The target is the Immunity protein 35 domain-containing protein from Pseudomonas.

Target sequence: MISFEESLDMVINHLSKSPMPLVITYSEGFPDGWLFCFNSKQYVETGDFSFQLVGNGPIFVDKDTGELHFFGTALPPKEYVEEYSLRKRDKK

Starting minibinder: GFEGLSEEEKKKKLEEKIDQIAEKEIEKYGSEEAKKEIEKQAEEILELLKQAESAEDIEKVIERQLLIGDFPGPQIKELLQKIFKAVKEIQ

Modelled complex:
Amino acid sequence: MISFEESLDMVINHLSKSPMPLVITYSEGFPDGWLFCFNSKQYVETGDFSFQLVGNGPIFVDKDTGELHFFGTALPPKEYVEEYSLRKRDKK
Amino acid sequence: GFEGLSEEEKKKKLEEKIDQIAEKEIEKYGSEEAKKEIEKQAEEILELLKQAESAEDIEKVIERQLLIGDFPGPQIKELLQKIFKAVKEIQ
Repeated sequence: MISFEESLDMVINHLSKSPMPLVITYSEGFPDGWLFCFNSKQYVETGDFSFQLVGNGPIFVDKDTGELHFFGTALPPKEYVEEYSLRKRDKK
Repeated sequence: GFEGLSEEEKKKKLEEKIDQIAEKEIEKYGSEEAKKEIEKQAEEILELLKQAESAEDIEKVIERQLLIGDFPGPQIKELLQKIFKAVKEIQ
């Protein structure tokens, strides 16, 4: 089982591969892992709408497996996490 | 020409084209989840465009979305590429 700090480092490392600077804007803990939302650094720092991302769905890190899961934007983030956790239990 | 569309007219024409592009992209994908995602992304693009003052602003918005490549997901990439082409044709 991985820690929040390990999950955060993994997400920061993943986001660093983008040619545009990306920053984490929100994080939340859940029973099965950690959720991270992000946007462009320039949007966060300046409010310039032309840097505001579309389709930037949250990244979920499973604390048991350490795998990153990329959710969509059509539902509230909590609903994707709940769906993920239900599917994880159904696999057992 | 010199007496081409105003910036507001170009923006409205582009918004109509984005709706058409999104409808076509939705039809390409079979899963309801992918269709919902494309629909949501098109809505978000249209909301961003409401803040744009010119076709040039719109071009910047789309171009910057394209820089992050597949980070939003593969459906958004194809949508954005088609929108970018439409922006270029209106200018």

Nothing here was tested at the bench: every structure and every effect on binding comes from a model.

In the starting binder, K40 rests on target A74, Q41 lies against V54 and G55, and K60 grazes S50. Is the K40E, Q41E, K60F design predicted to strengthen or weaken binding?

Prediction: Weaken it greatly, leaving no reliable pose. Two new acids facing uncharged target residues may be costly, but the mutations cannot be judged separately. The start remains the working design.

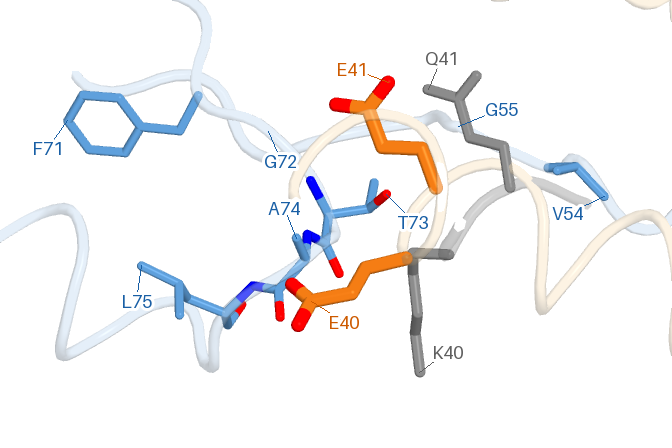
Q41E and K40E overlaid on the earlier pose near target V54, G55 and A74, with old side chains gray, new ones orange and target residues blue. Here and below, any dashes link polar atoms that lie close in one sampled model; the discussion ignores those that don't recur across predictions.

Binder Q65 hydrogen-bonds to the backbone of target Q52 and V54, I68 touches L53, F71 nestles among H14, L15, S18, L22 and F38, and I76 skims V54. How would you characterise binding with Q65K, I68K, F71L and I76V?

Prediction: Severely impaired, with no dependable placement. Lysine cannot both donate and accept hydrogen bonds as glutamine does, and I68K puts charge beside a hydrophobic residue; either could contribute.

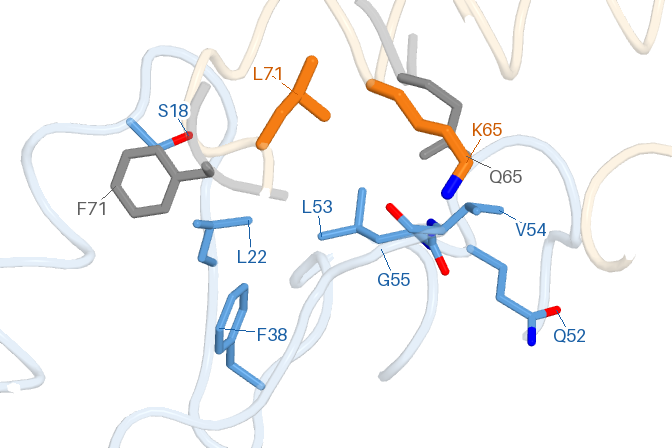
F71L and Q65K overlaid on the earlier pose near target L22, F38, Q52 and V54.

Binder K40 meets target A74, R64 lies along M20 and F51 while hydrogen-bonding to S50, and P72 brushes G55. Which direction does binding move with K40L, R64Q and P72H?

Prediction: Downward. L40 keeps the A74 contact and H72 settles against G55. Q64 still reaches M20 and F51 but loses the bond to S50, which may account for part of the drop.

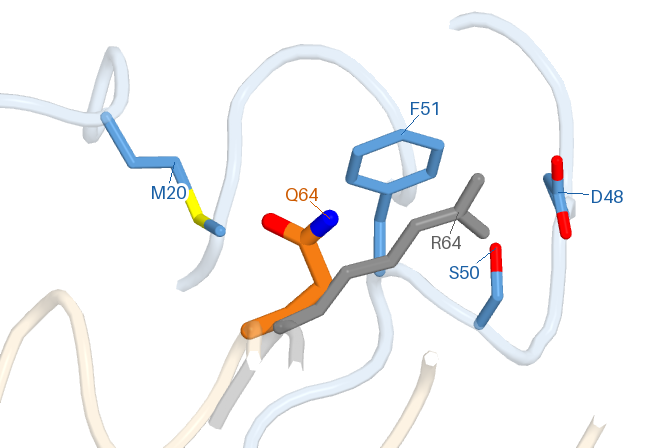
R64Q with target M20, S50 and F51.

On the binder, Q51 and V61 flank target F49, V61 also touches S50, and I68 sits against L53. Do Q51M, V61L and I68F make it bind better?

Prediction: No, it binds much worse, and the model cannot place it convincingly. Larger side chains at 61 and 68 may crowd an already close fit.

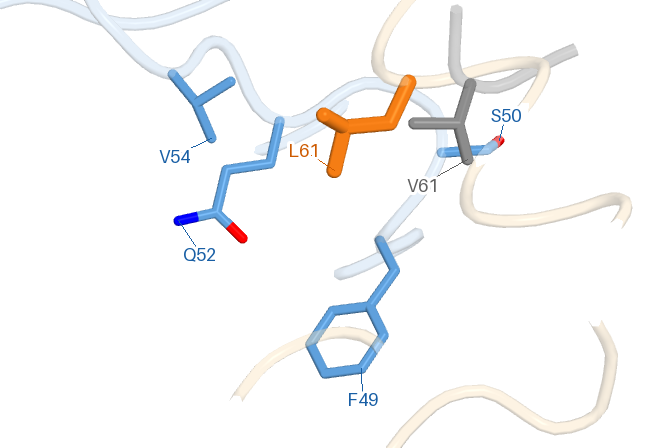
V61L with target F49 and S50.

Binder E37 lies against target G72 and hydrogen-bonds to T73 and the A74 backbone. R64 bonds to target S50, Q65 to the Q52 and V54 backbone, and I76 grazes V54. Are E37Y, R64V, Q65E and I76A predicted to strengthen or weaken binding?

Prediction: Weaken it sharply, with no trustworthy pose. Three hydrogen-bonding side chains change together, so the loss probably has several sources.

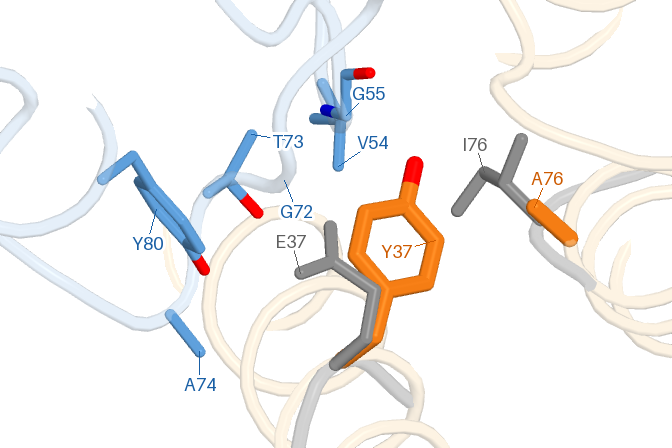
E37Y and I76A overlaid on the earlier pose near target V54, T73 and A74.

Binder Q41, in the second helix, lies against target V54 and G55. What is the binding outcome of Q41N?

Prediction: Essentially unchanged, and the mutation is not kept. N41 holds on to V54 and hydrogen-bonds to the G55 backbone, while binder E37 gains a bond to target Y80. Either amide length seems to suit this exposed loop.

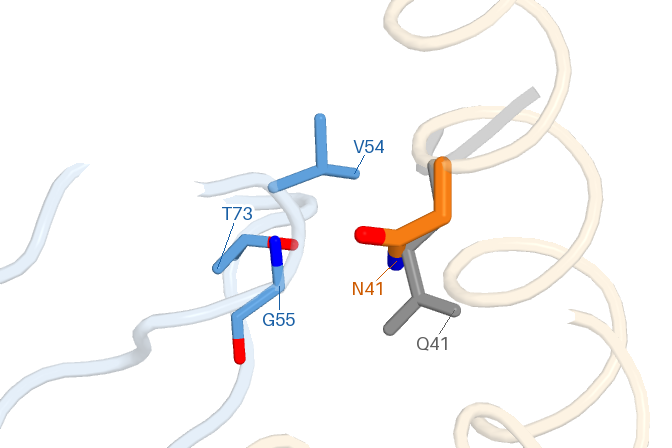
Q41N with target V54, G55 and T73.

Binder Q51, at the end of that helix, leans on target F49. Which way does binding move with Q51G?

Prediction: Downward. Glycine leaves F49 almost untouched. The aromatic ring probably benefits from a side chain covering it, and glycine may also loosen the helix.

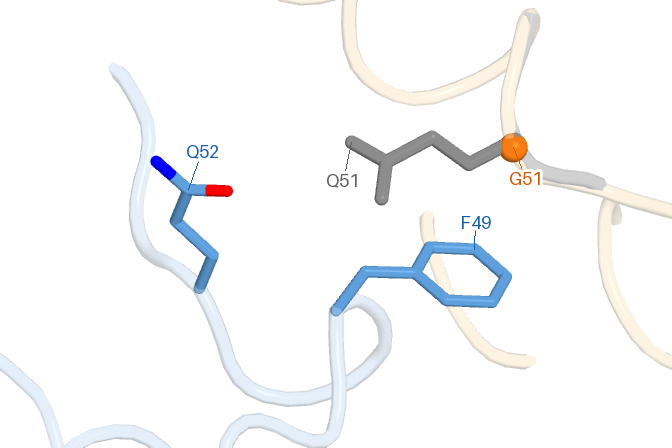
Q51G with target F49 and Q52.

Binder E37 touches target G72 and hydrogen-bonds to T73 and A74. Does E37L make the binder bind better?

Prediction: No, it binds far worse. L37 touches only A74, and its side chain cannot hydrogen-bond. Binder D70 gains a bond to target H14, but binder Q41 and I45 leave V54. Leucine seems to suit this polar loop poorly and to shift the wider fit.

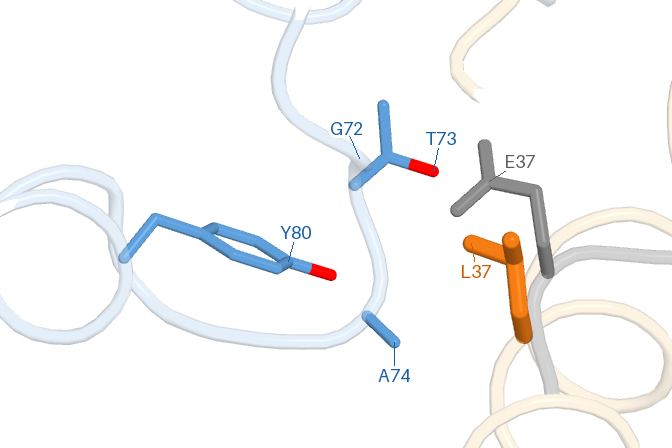
E37L with target G72, T73 and A74.

Binder K36 skims target A74, E44 touches V54, and R64 and L67 share M20, with R64 also bonding to S50. Are K36Q, E44L, R64A and L67V predicted to strengthen or weaken binding?

Prediction: Weaken it greatly; no credible complex emerges. Shortening both 64 and 67 plausibly uncovers M20, and alanine cannot supply arginine's side-chain hydrogen bond.

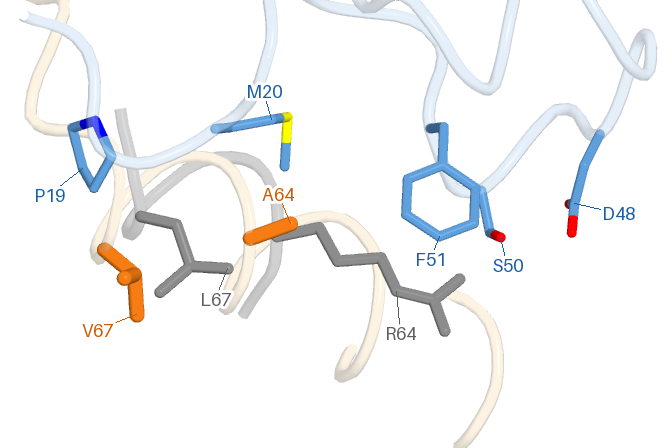
R64A and L67V overlaid on the earlier pose near target M20, S50 and F51.

Binder I45 and L48 cover target V54, L48 also meets Q52, Q51 touches F49, and F71 occupies the patch around L15, L22 and F38. How would you characterise binding with I45L, L48K, Q51E and F71Y?

Prediction: Impaired. K48 touches F49 and V54 and hydrogen-bonds to Q52, but L45 and E51 hardly reach their partners, and Y71 leaves the patch to graze G55. Lost hydrophobic contact is a likely cause, though no single mutation can be blamed.

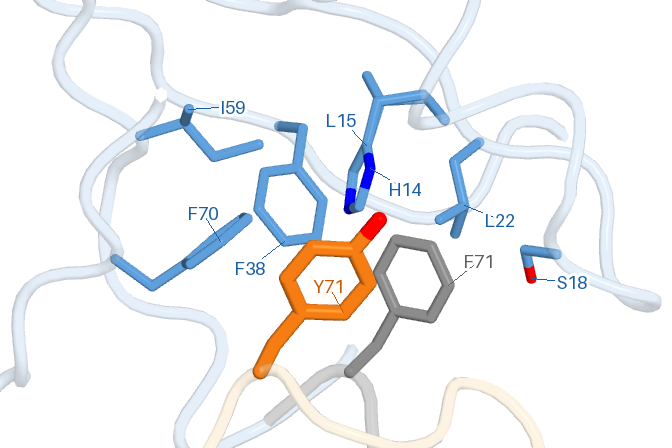
F71Y with target H14, L15, L22 and F38.

Binder E37 bonds to target T73 and A74, L48 covers Q52 and V54, Q51 meets F49, and R64 bonds to S50. Which direction does binding move with E37M, L48M, Q51N and R64H?

Prediction: Steeply downward, with the pose left uncertain. Methionine at 37 may share leucine's poor match to the polar loop, although three other contacts change too.

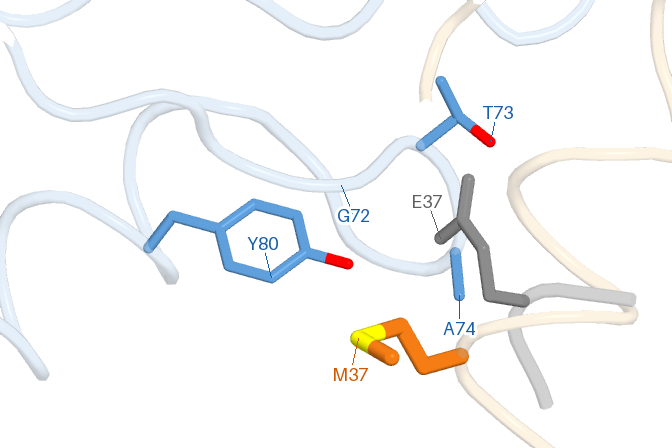
E37M overlaid on the earlier pose near target G72, T73 and A74.

Binder K40 rests on target A74, Q51 on F49 and I68 on L53. Do K40Y, Q51Y and I68L improve binding?

Prediction: No, it binds much worse and finds no reliable placement. The new rings may be too bulky, or leucine's branching may fit poorly; the earlier contacts do not settle it.

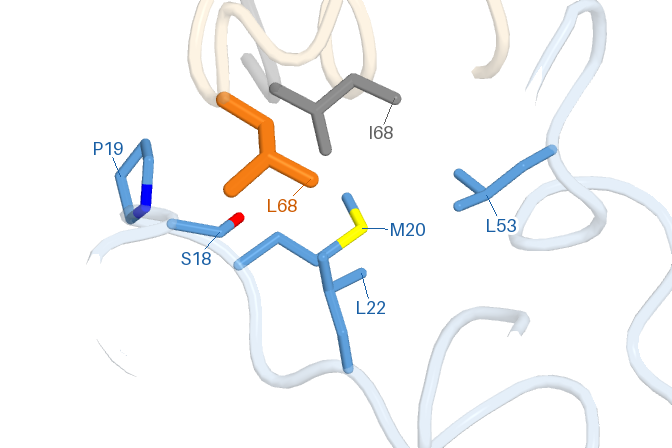
I68L overlaid on the earlier pose near target M20 and L53.

Binder E37 bonds to target T73 and A74, Q41 and L48 touch V54, and A52 sits against F49. Are E37G, Q41H, L48M and A52H predicted to strengthen or weaken binding?

Prediction: Weaken it heavily, without a dependable pose. Glycine removes the polar side chain at 37, and histidine may not fit where alanine did.

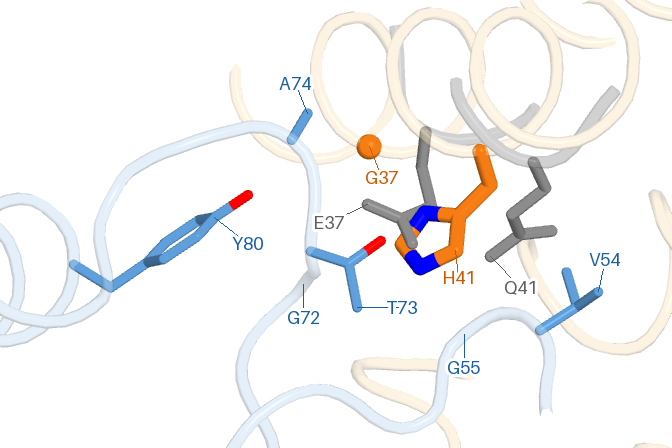
Q41H and E37G with target V54, G55, T73 and A74.

Binder G73, in the loop after the third helix, makes no lasting contact with the target. What is the binding outcome of G73K?

Prediction: Greatly improved, and this becomes the working design. K73 hydrogen-bonds to the backbone of target F70 and lies against target F71. Lysine's reach apparently adds an anchor at the edge of a strand, outweighing binder E37's lost bonds to T73.

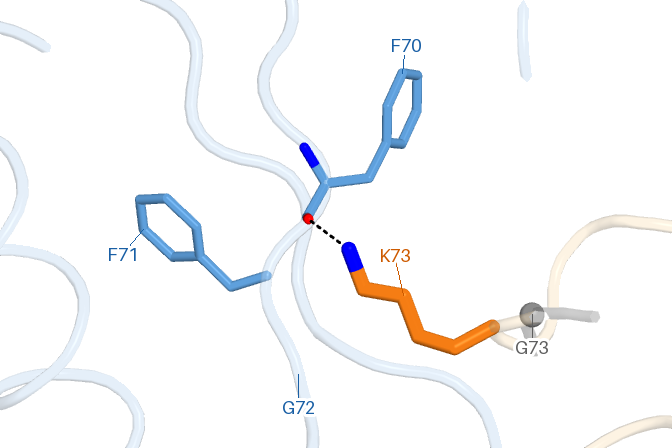
G73K with target F70, F71 and G72.

Binder E33, in the second helix, only brushes target Y80. Which direction does binding move with E33R?

Prediction: Downward, so it is not kept. R33 touches L75 and forms a salt bridge with target E83, and binder E37 gains hydrogen bonds, while binder F71 loses target S18. These mostly favorable contacts do not explain the decline.

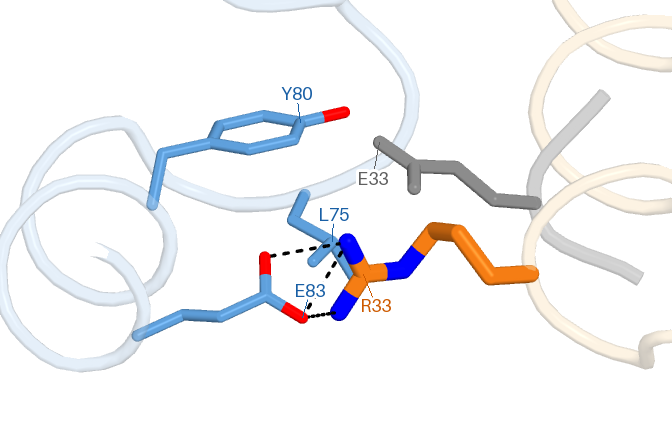
E33R with target L75, Y80 and E83.

In the working design, E37 touches target A74, L48 spans F49, Q52 and V54, Q51 meets F49, and K60 grazes S50. Do E37Y, L48F, Q51M and K60M make it bind better?

Prediction: No, it binds far worse, with no convincing pose. Rings at 37 and 48 may overcrowd the second helix's contact face, though neither is tested alone.

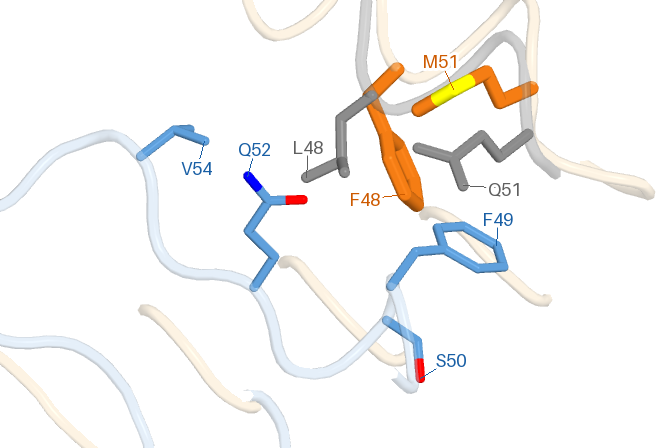
L48F and Q51M overlaid on the earlier pose near target F49, Q52 and V54.

Binder G1 and L80 have no regular target partners, and E33 skims target Y80. Are G1S, E33R and L80F predicted to strengthen or weaken binding?

Prediction: Strengthen it, and all three enter the working design. S1 stays clear of the target, R33 pairs with E83, and F80 covers V54 and G55 as binder Q41, E44 and I45 lose V54. Since E33R alone scores worse, the gain seems to need its companions, most plausibly the larger ring at 80.

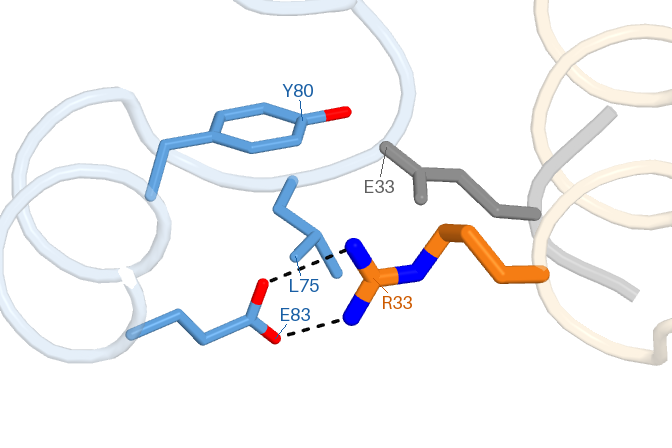
E33R with target L75, Y80 and E83.

Binder D57 now touches target F49, R64 bonds to S50 and meets F51, F71 lies on G55, and I76 grazes G55. How would you characterise binding with D57Q, R64N, F71Y and I76V?

Prediction: Improved, and all four join the working design. Q57 keeps F49, N64 touches M20 and F51 and retains the S50 backbone bond, and V76 stays peripheral. Y71 sits among target L15, L22, F38 and F70 and hydrogen-bonds to H14. A ring with a polar tip may suit this site, but F71Y also appears in an earlier, weaker design, so its fit seems to depend on context.

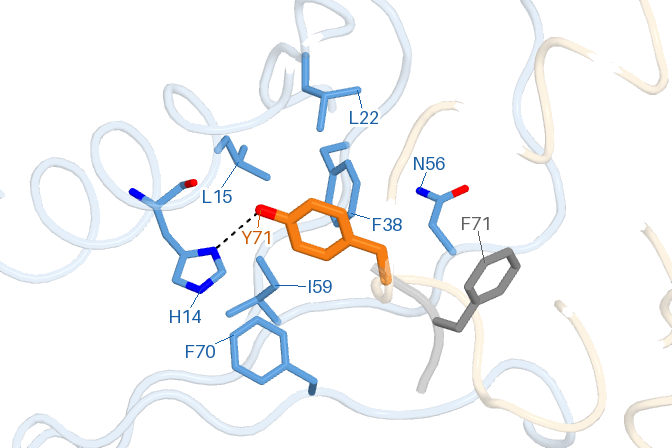
F71Y with target H14, L15, L22, F38 and F70.

Binder E37 bonds to target T73, Q57 touches F49, Q65 bonds to the Q52 and V54 backbone, and K73 to the F70 backbone. Which way does binding move with E37G, Q57R, Q65E and K73R?

Prediction: Sharply downward, with no reliable pose, and none is kept. Glutamate at 65 cannot donate a side-chain hydrogen bond as glutamine can, and glycine strips position 37; both may matter.

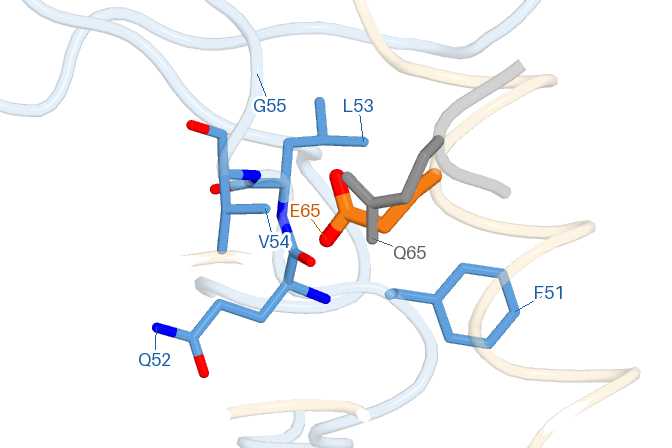
Q65E overlaid on the earlier pose near target Q52, L53 and V54.

The best design overall carries G1S, E33R, D57Q, R64N, F71Y, G73K, I76V and L80F. It has a confidently modelled interface and is predicted to bind far better than the start.

Final sequence: SFEGLSEEEKKKKLEEKIDQIAEKEIEKYGSERAKKEIEKQAEEILELLKQAESAEQIEKVIENQLLIGDYPKPQVKELFQKIFKAVKEIQ

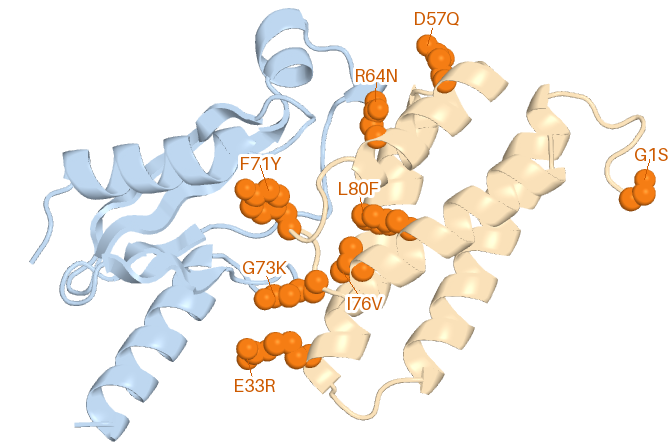
The final complex, with the target pale blue, the binder pale orange and side chains that differ from the start as orange spheres.

What does this target want from a binder? The predictions favor polar side chains that reach its exposed backbone. Lysine at binder 73, bonding to target F70, is the clearest single gain. Glutamate at 37 serves target T73, glutamine at 65 serves Q52 and V54, and an amide at 41 serves G55. At 64, asparagine or arginine keeps a bond to S50.

They also favor close cover of the hydrophobic residues: binder Q51, A52 and V61 around target F49, L48 on V54, and L67 and I68 over M20 and L53. The best design adds phenylalanine at 80 against G55 and seats tyrosine at 71 between H14 and the L15, L22 and F38 patch, though both arrive with other mutations.

The predictions argue against leucine at 37, glycine at 51, and counting on the R33 salt bridge alone. Every design that replaces Q65 or I68 also fares far worse, but those changes always come in groups, so that warning is less certain.